Scientist: A lone phenylalanine, the only aromatic residue at this site, sits on a strand of signal peptidase I from Mesomycoplasma conjunctivae.

The target sequence is: MSPTLQDKQILLAQKNIGNIKRNDIVIFDFNNQVFIKRVVALPRDLVQIDAEGKIFINNLFFKQSNNSFFFNSSWVIPDKSFFALGDNLDQSLDSRQLGTFLLKTIRLKIER

The starting minibinder, our first reference, is: MDLEELIEEAREIAEEIKDSNEDLALIIVRKDKASDDDGDGTRVHLIIFDPDNDEPEILRAPV

Here is the predicted structure of the unmutated complex.
């Protein structure tokens, strides 16, 4: 599913970005590229990846990660920012490598 | 349905959305065939139909 995208899939998206919530899927700009990722954390949230690769958002288990480079990592999300992950953690370029993204860069929010 | 038919269907829906006074856009996902066999750095093309724009926008997004 999202952001596990299927070829020739049609998605409906909102142009008028209101409040972004955890688990929203967004299209945003970074470094002259466009990304589509899931928002997993918002300002003041804590993201942790433990020694076994388990990802926690505010101490709640989110997903298992197998990339040991990020084991024992943590991030506290700054104001006006979000932390985003791809659904396929092993193949995704996301906040783990790039850090947080600015909320103002979001162009579209996927309408489920 | 082939891609050309999908684009025309999306264009028709986008026109209906414009008439409904909603701030919505349609996105067609097209996978990059050059990356189908390469599991590293899978990429997609997003064809974005914004009813307020005359032409669709084509963007390439890493997964």
């Amino acid at each position: 599913m999202s952001p596990t995208l299927q070829d020739k899939q049609i998605l409906l998206a909102q142009k008028n970005i209101g409040n972004i919530k955890r688990n929203d899927i967004v299209i945003f700009d970074f470094n002259n590229q466009v990304f589509i990722k899931r928002v997993v954390a918002l300002p003041r949230d804590l993201v942790q990846i433990d020694a076994e690769g388990k990802i926690f958002i505010n101490n709640l288990f989110f997903k298992q990660s197998n990339n040991s480079f990020f084991f024992n990592s943590s991030w506290v999300i700054p104001d006006k920012s979000f932390f985003a992950l791809g659904d396929n953690l092993d193949q995704s370029l996301d906040s783990r490598q790039l850090g947080t993204f600015l909320l103002k860069t979001i162009r579209l929010k996927i309408e489920r | 349905m082939d891609l050309e038919e999908l684009i025309e269907e999306a264009r028709e829906i986008a026109e209906e959305i414009k008439d409904s006074n909603e701030d919505l856009a349609l996105i067609i996902v097209r996978k990059d065939k050059a990356s189908d066999d390469d599991g590293d750095g899978t990429r997609v093309h997003l064809i974005i139909f914004d009813p307020d724009n005359d032409e669709p926008e084509i963007l390439r997004a890493p997964v």

Colleague: Every structure and binding outcome here is a computer prediction, with nothing measured.

Scientist: Binder Asp40, in a loop, grazes target Gln91. Is D40N enhancing, neutral or detrimental?

Colleague: Neutral, as predicted. Asn40 makes no lasting contact, so the charge probably matters little. The reference stays.

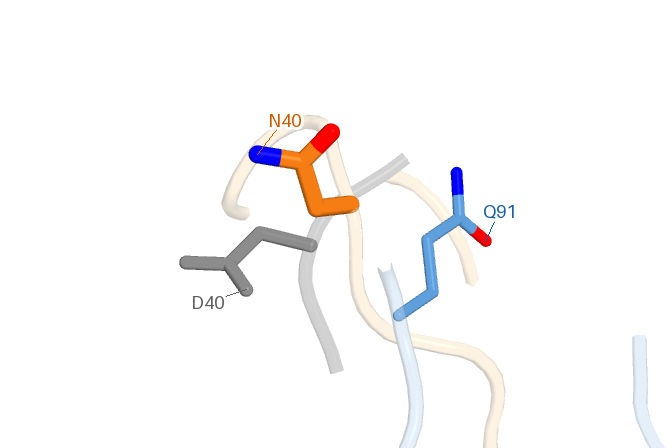
D40N near target Gln91, with the old side chain gray, the new one orange and target residues blue. In every panel, a dashed line is a polar contact in that particular model; only those that persist from model to model count as bonds in the text.

Scientist: Leu46, on the binder's second strand, rests against target Ile27. Does binding get worse or better with L46M?

Colleague: Worse, the prediction says, so leucine stays. Methionine still reaches target Ile27, and the small shifts elsewhere don't explain the drop.

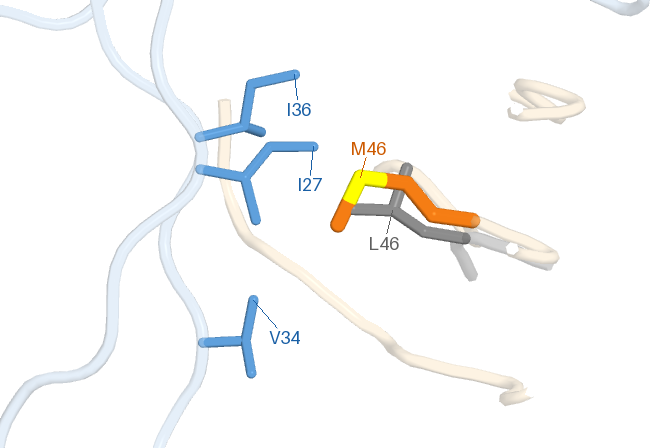
L46M with target Ile27, Val34 and Ile36.

Scientist: Gly41, in a binder loop, has no stable contact. Is G41F worth pursuing?

Colleague: Yes, it is predicted to bind better and becomes the reference. Phe41 has no stable contact either, but binder Ile27 now meets target Ile27, and binder Val63 forms a backbone hydrogen bond with target Leu93. Replacing flexible glycine may settle the loop.

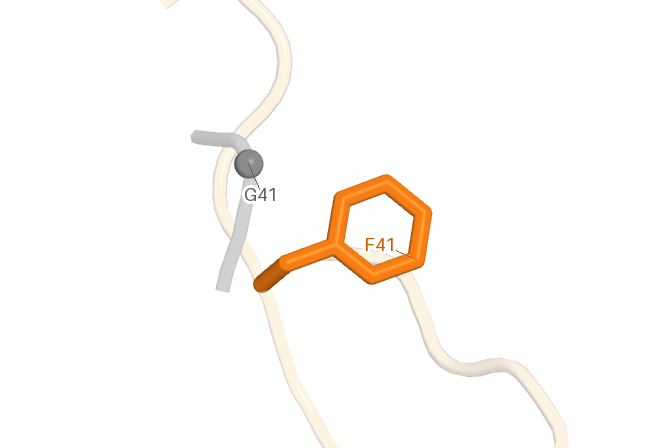
G41F, with the old binder overlaid on the new pose and no target residue near enough to draw.

Scientist: Ile27, on the binder's first strand, pairs backbones with target Leu11 and touches target Ile27 and Leu108. Does I27V gain or lose affinity?

Colleague: Likely neither, so the reference holds. Valine loses Leu108 but keeps the other two contacts, which apparently suffice.

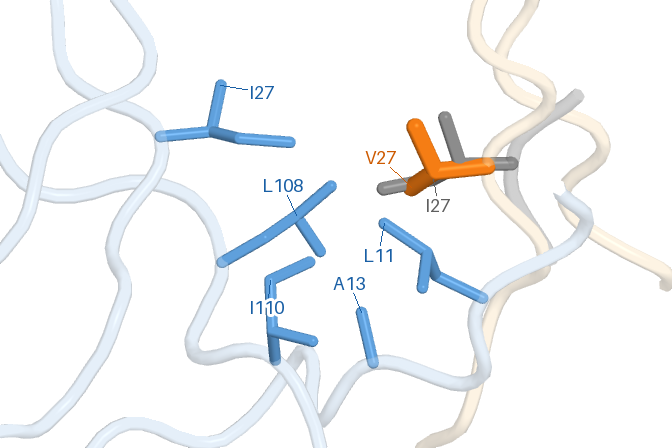
I27V with target Leu11, Ala13, Ile27 and Leu108.

Scientist: Pro62, on the binder's third strand, lies against target Gln33 and that phenylalanine, Phe35. What happens with P62H?

Colleague: Predicted binding increases, and this mutant is the new reference. His62 keeps both contacts, hydrogen-bonds to Gln33 and pairs backbones with target Val34 and Ile36. Proline lacks a backbone NH, so removing it probably lets the strands pair.

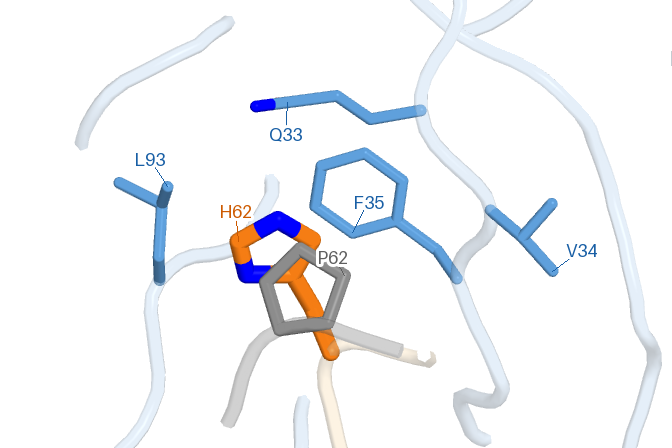
P62H with target Gln33, Val34, Phe35 and Leu93.

Scientist: Glu57, on that same strand, forms a salt bridge with target Arg107. Is binding diminished in E57M?

Colleague: No, it is predicted to hold, and the reference stays. Methionine only brushes Arg107, so the bridge seems dispensable.

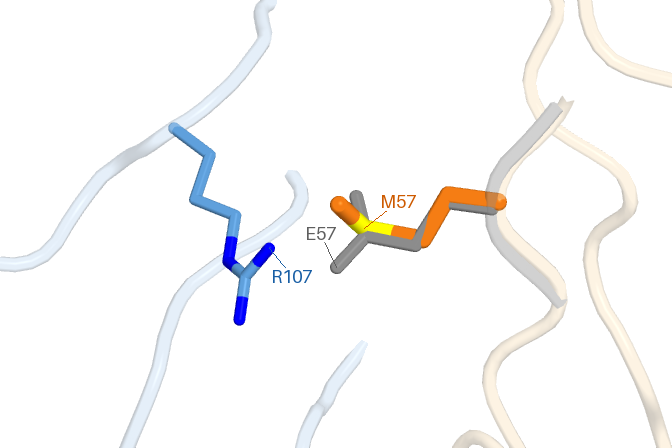
E57M beside target Arg107.

Scientist: Leu6, in the binder's helix, contacts target Lys8 and Ile10, while first-strand Arg30 grazes target Asp7. How would you classify L6A/R30D?

Colleague: Enhancing, by prediction, and both swaps enter the reference. Asp30 forms a salt bridge with Lys8, despite lying near Asp7. Ala6 hardly touches the target, while binder Leu3 and Glu9 pick up Lys8 and Ile10, respectively. Charge pairing or a resettled helix could be responsible.

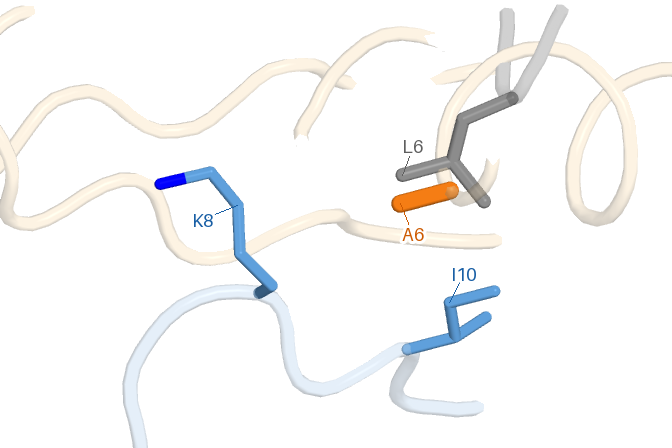
L6A with target Lys8 and Ile10.

Scientist: Binder loop residue Asp32 pairs with target Lys8 near Asp7, and His62 hydrogen-bonds to target Gln33. Is D32E/H62Y worse or better?

Colleague: Most likely neither, so we keep the reference. Glu32 loses its contacts, and Tyr62 drops the Gln33 bond but retains the packing and backbone pairing. That pairing may matter more than histidine itself.

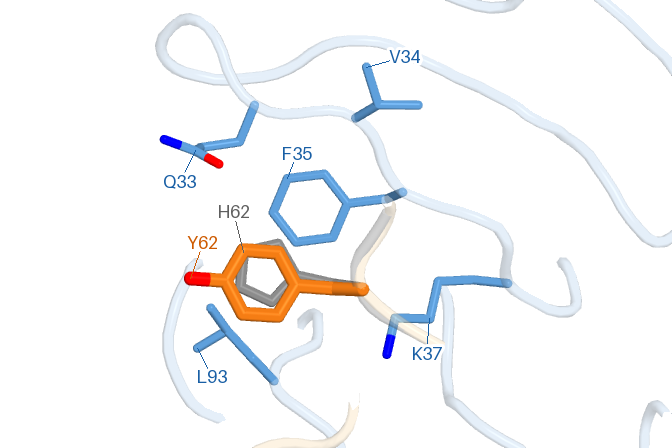
H62Y with target Gln33, Val34, Phe35 and Leu93.

Scientist: Glu9 in the binder's helix touches target Ile10, and Leu46 now contacts target Ile27 and Ile36. Is E9Y/L46Q worth taking further?

Colleague: No, it is predicted to bind far worse. Tyr9 keeps Ile10, but Gln46 loses target Ile27. A polar amide plausibly suits this greasy patch poorly, though tyrosine could share the blame.

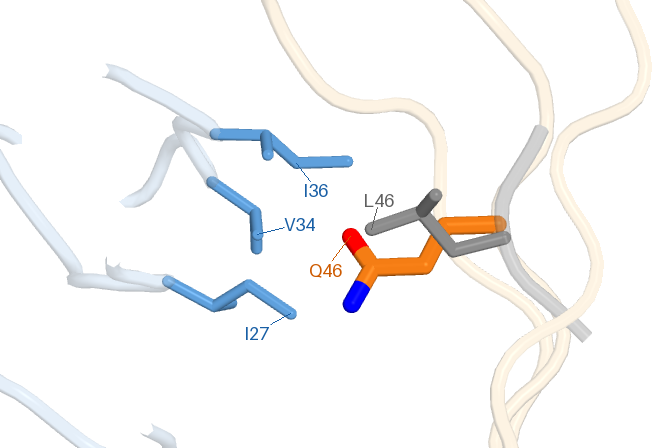
L46Q with target Ile27, Val34 and Ile36.

Scientist: Binder Val29 pairs backbones with target Lys8 and Gln9 and touches Leu11. Third-strand Ala61 sits against target Val34 and Phe35. Would V29I/A61M gain or lose affinity?

Colleague: It is expected to lose affinity, so neither swap is kept. Ile29 retains its pairing, but Met61 trades Val34 and Phe35 for target Leu5 and Ile36, and the binder's Phe41 loop loses contacts. Methionine may be too long here.

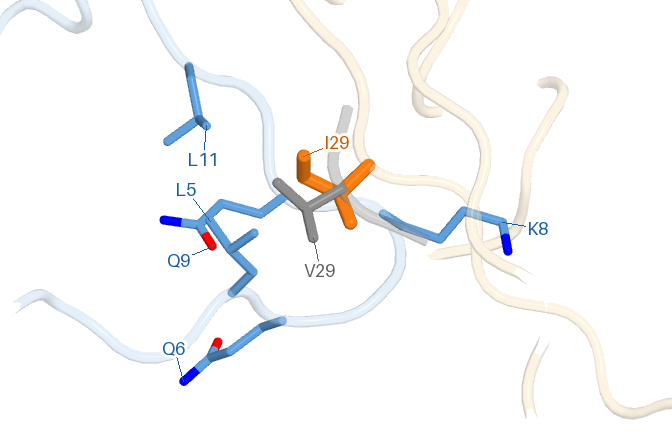
V29I with target Leu5, Lys8, Gln9 and Leu11.

Scientist: Suppose that same binder alanine, against target Val34 and Phe35, changes alone, as A61F. What happens?

Colleague: Predicted binding falls steeply, so alanine stays. Phe61 loses both partners and touches target Ile36 instead. The ring probably cannot fit where the methyl group does.

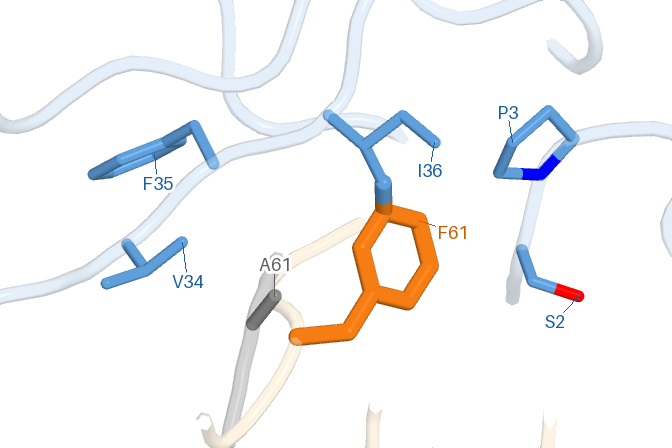
A61F with target Val34, Phe35 and Ile36.

Scientist: On the binder's second strand, Arg43 skims target Gln33, and Leu46 sits on target Ile27 and Ile36. Does R43I/L46E diminish binding?

Colleague: Yes, in the prediction, and the reference stands. Ile43 has no firm contact, while Glu46 only grazes target Leu5 and Ile36. A charge among hydrophobic side chains is the likelier cause, though it isn't isolated.

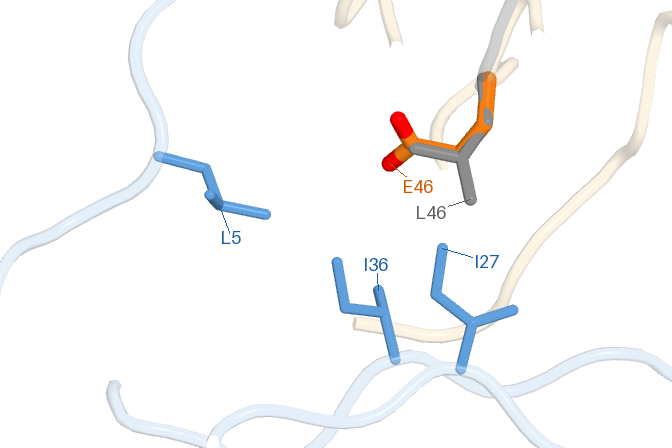
L46E with target Leu5, Ile27 and Ile36.

Scientist: Binder loop residue Asp23 pairs backbones with target Lys15 and touches Asn16. Which class is D23E in?

Colleague: Predicted neutral, leaving the reference unchanged. Glutamate loses Asn16 but keeps the backbone bond, which seems indifferent to the extra length.

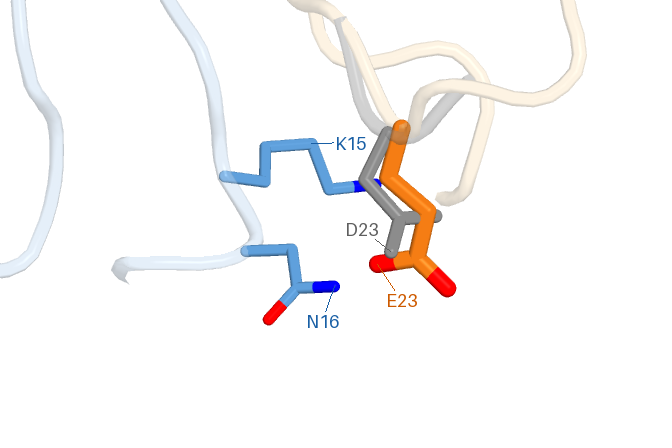
D23E with target Lys15 and Asn16.

Scientist: Back to binder Glu9, on target Ile10, and Leu46, on target Ile27 and Ile36. Better or worse with E9I/L46M?

Colleague: Probably neither, and the reference stays. Both new side chains keep those contacts. L46M alone scores worse on the starting design, so either the newer background or Ile9 may compensate.

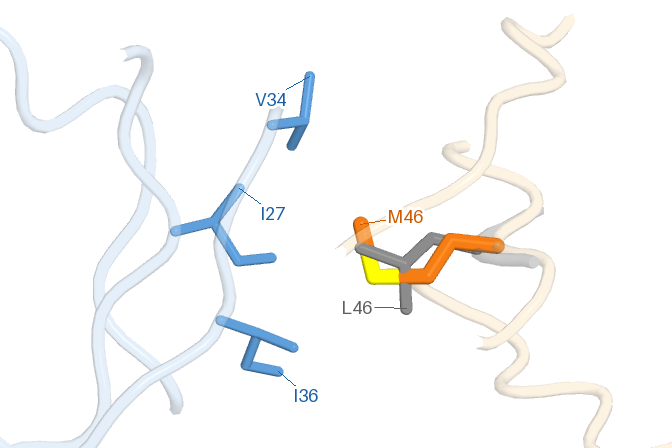
L46M with target Ile27, Val34 and Ile36.

Scientist: Binder Val29 holds the backbone of target Lys8 and Gln9 and touches Leu11. Is V29I alone worth pursuing?

Colleague: Not for binding, which is predicted to be unchanged. Isoleucine preserves those contacts, pointing to A61M as the trouble in the earlier pair.

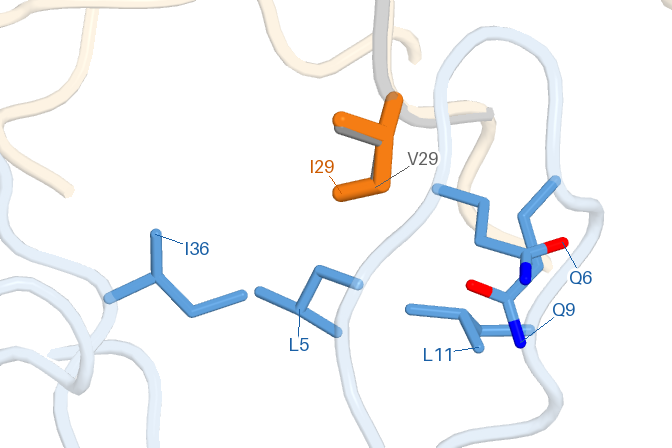
V29I with target Leu5, Gln9 and Leu11.

Scientist: The binder's last residue, Val63, hydrogen-bonds through its backbone to target Lys37. Is V63Y likely to gain or lose?

Colleague: Modelled affinity holds, as does the reference. Tyrosine keeps the bond and reaches target Leu5 and Ile36, but binder Val29 loses target Leu11, perhaps offsetting that.

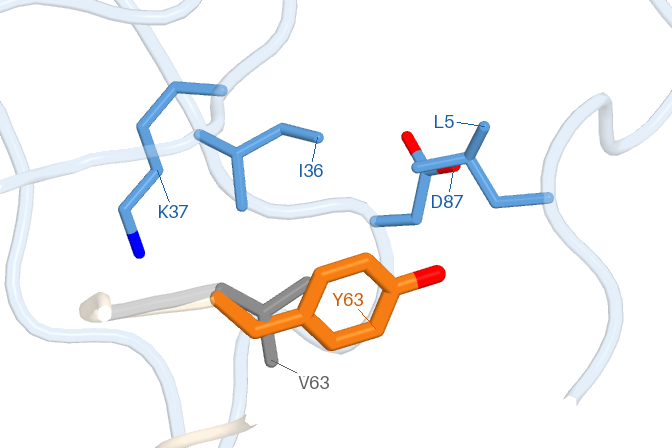
V63Y with target Leu5, Ile36 and Lys37.

Scientist: Binder Ile27 pairs with target Leu11 and now touches Ala13. Loop residue Thr42 bonds to target Gln91 through both backbone and side chain. What does I27V/T42A do?

Colleague: Computed binding increases, giving a new reference. Both backbone pairings survive, Val27 meets target Ile27, and Ala42 gives up the side-chain bond. I27V alone is neutral in an earlier background, which hints at T42A, but the contacts don't settle it.

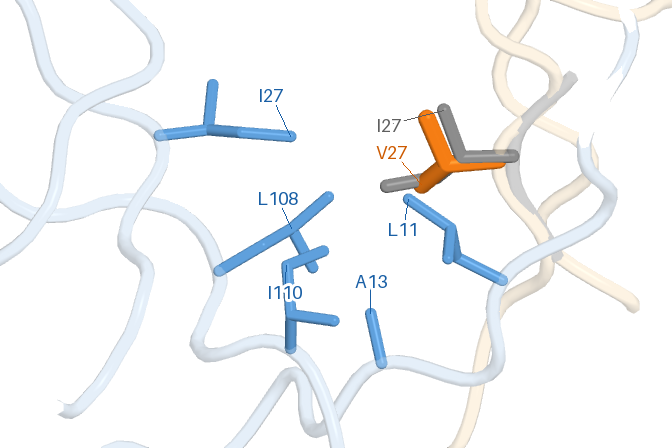
I27V with target Leu11, Ala13, Ile27 and Leu108.

Scientist: Leu26, on the binder's first strand, leans on target Leu12. Is binding diminished with L26V?

Colleague: No, it is predicted to improve, and this becomes the reference. Valine only skims target Ile10, Leu11 and Leu12, so extra contact isn't the explanation. Its preference for strands may steady the paired backbone.

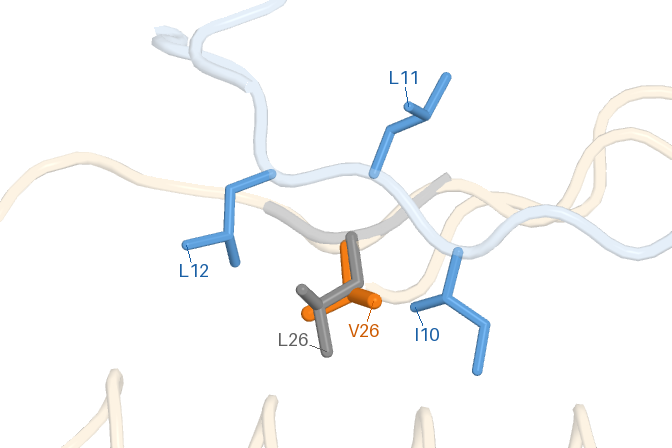
L26V with target Ile10, Leu11 and Leu12.

Scientist: Leu3 in the binder's helix touches target Lys8, and Ala61 still meets target Val34 and Phe35. How does L3H/A61I classify?

Colleague: Strongly detrimental, as modelled. His3 keeps Lys8, but Ile61 exchanges Phe35 for target Ile36, and binder Val27 and Leu46 each lose a hydrophobic partner. Crowding at position 61 would fit the other mutants there, though His3 may contribute.

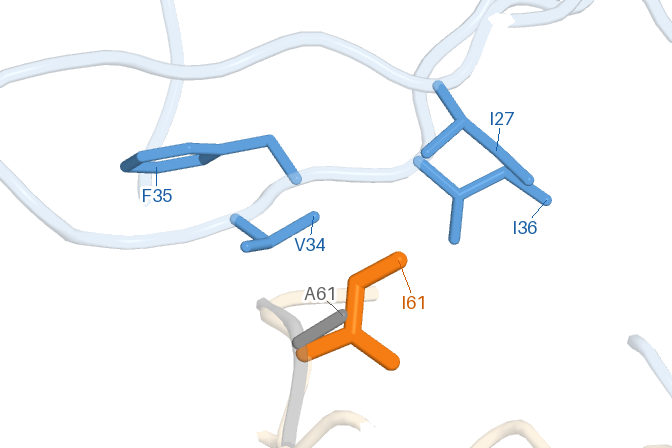
A61I with target Ile27, Val34, Phe35 and Ile36.

Scientist: Which design is best overall?

Colleague: The one carrying L6A/L26V/I27V/R30D/G41F/T42A/P62H. It is predicted to bind far better than the start, with a confidently modelled interface.

Its sequence is: MDLEEAIEEAREIAEEIKDSNEDLAVVIVDKDKASDDDGDFARVHLIIFDPDNDEPEILRAHV

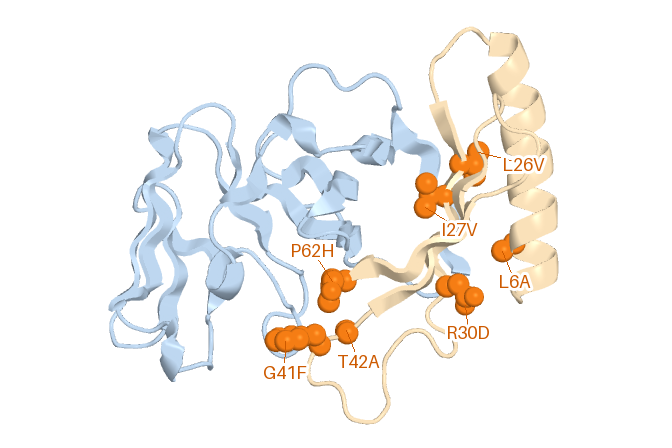
The final complex, with the target pale blue, the binder pale orange and side chains that differ from the start as orange spheres.

Scientist: What does this target want from a binder?

Colleague: The predictions favor backbone pairing along two stretches. Binder residues 23, 25, 27 and 29 run alongside target Lys8 to Lys15, with valine suiting 26 and valine or isoleucine suiting 27 and 29. Binder position 62 pairs with target Val34 and Ile36, favoring histidine, or probably tyrosine, over proline.

For packing, they favor leucine at binder 46 against target Ile27 and Ile36, little alanine at 61 against Val34 and Phe35, and phenylalanine at 41, which ends up on target Ser92 and Leu93. Binder aspartates complement target Lys8 and Lys15, while the bridge to Arg107 looks optional. Ala6, Asp30 and Ala42 are favored only as parts of paired swaps. Avoid bulk at binder 61, proline at 62 and, less certainly, polar or charged side chains at 46.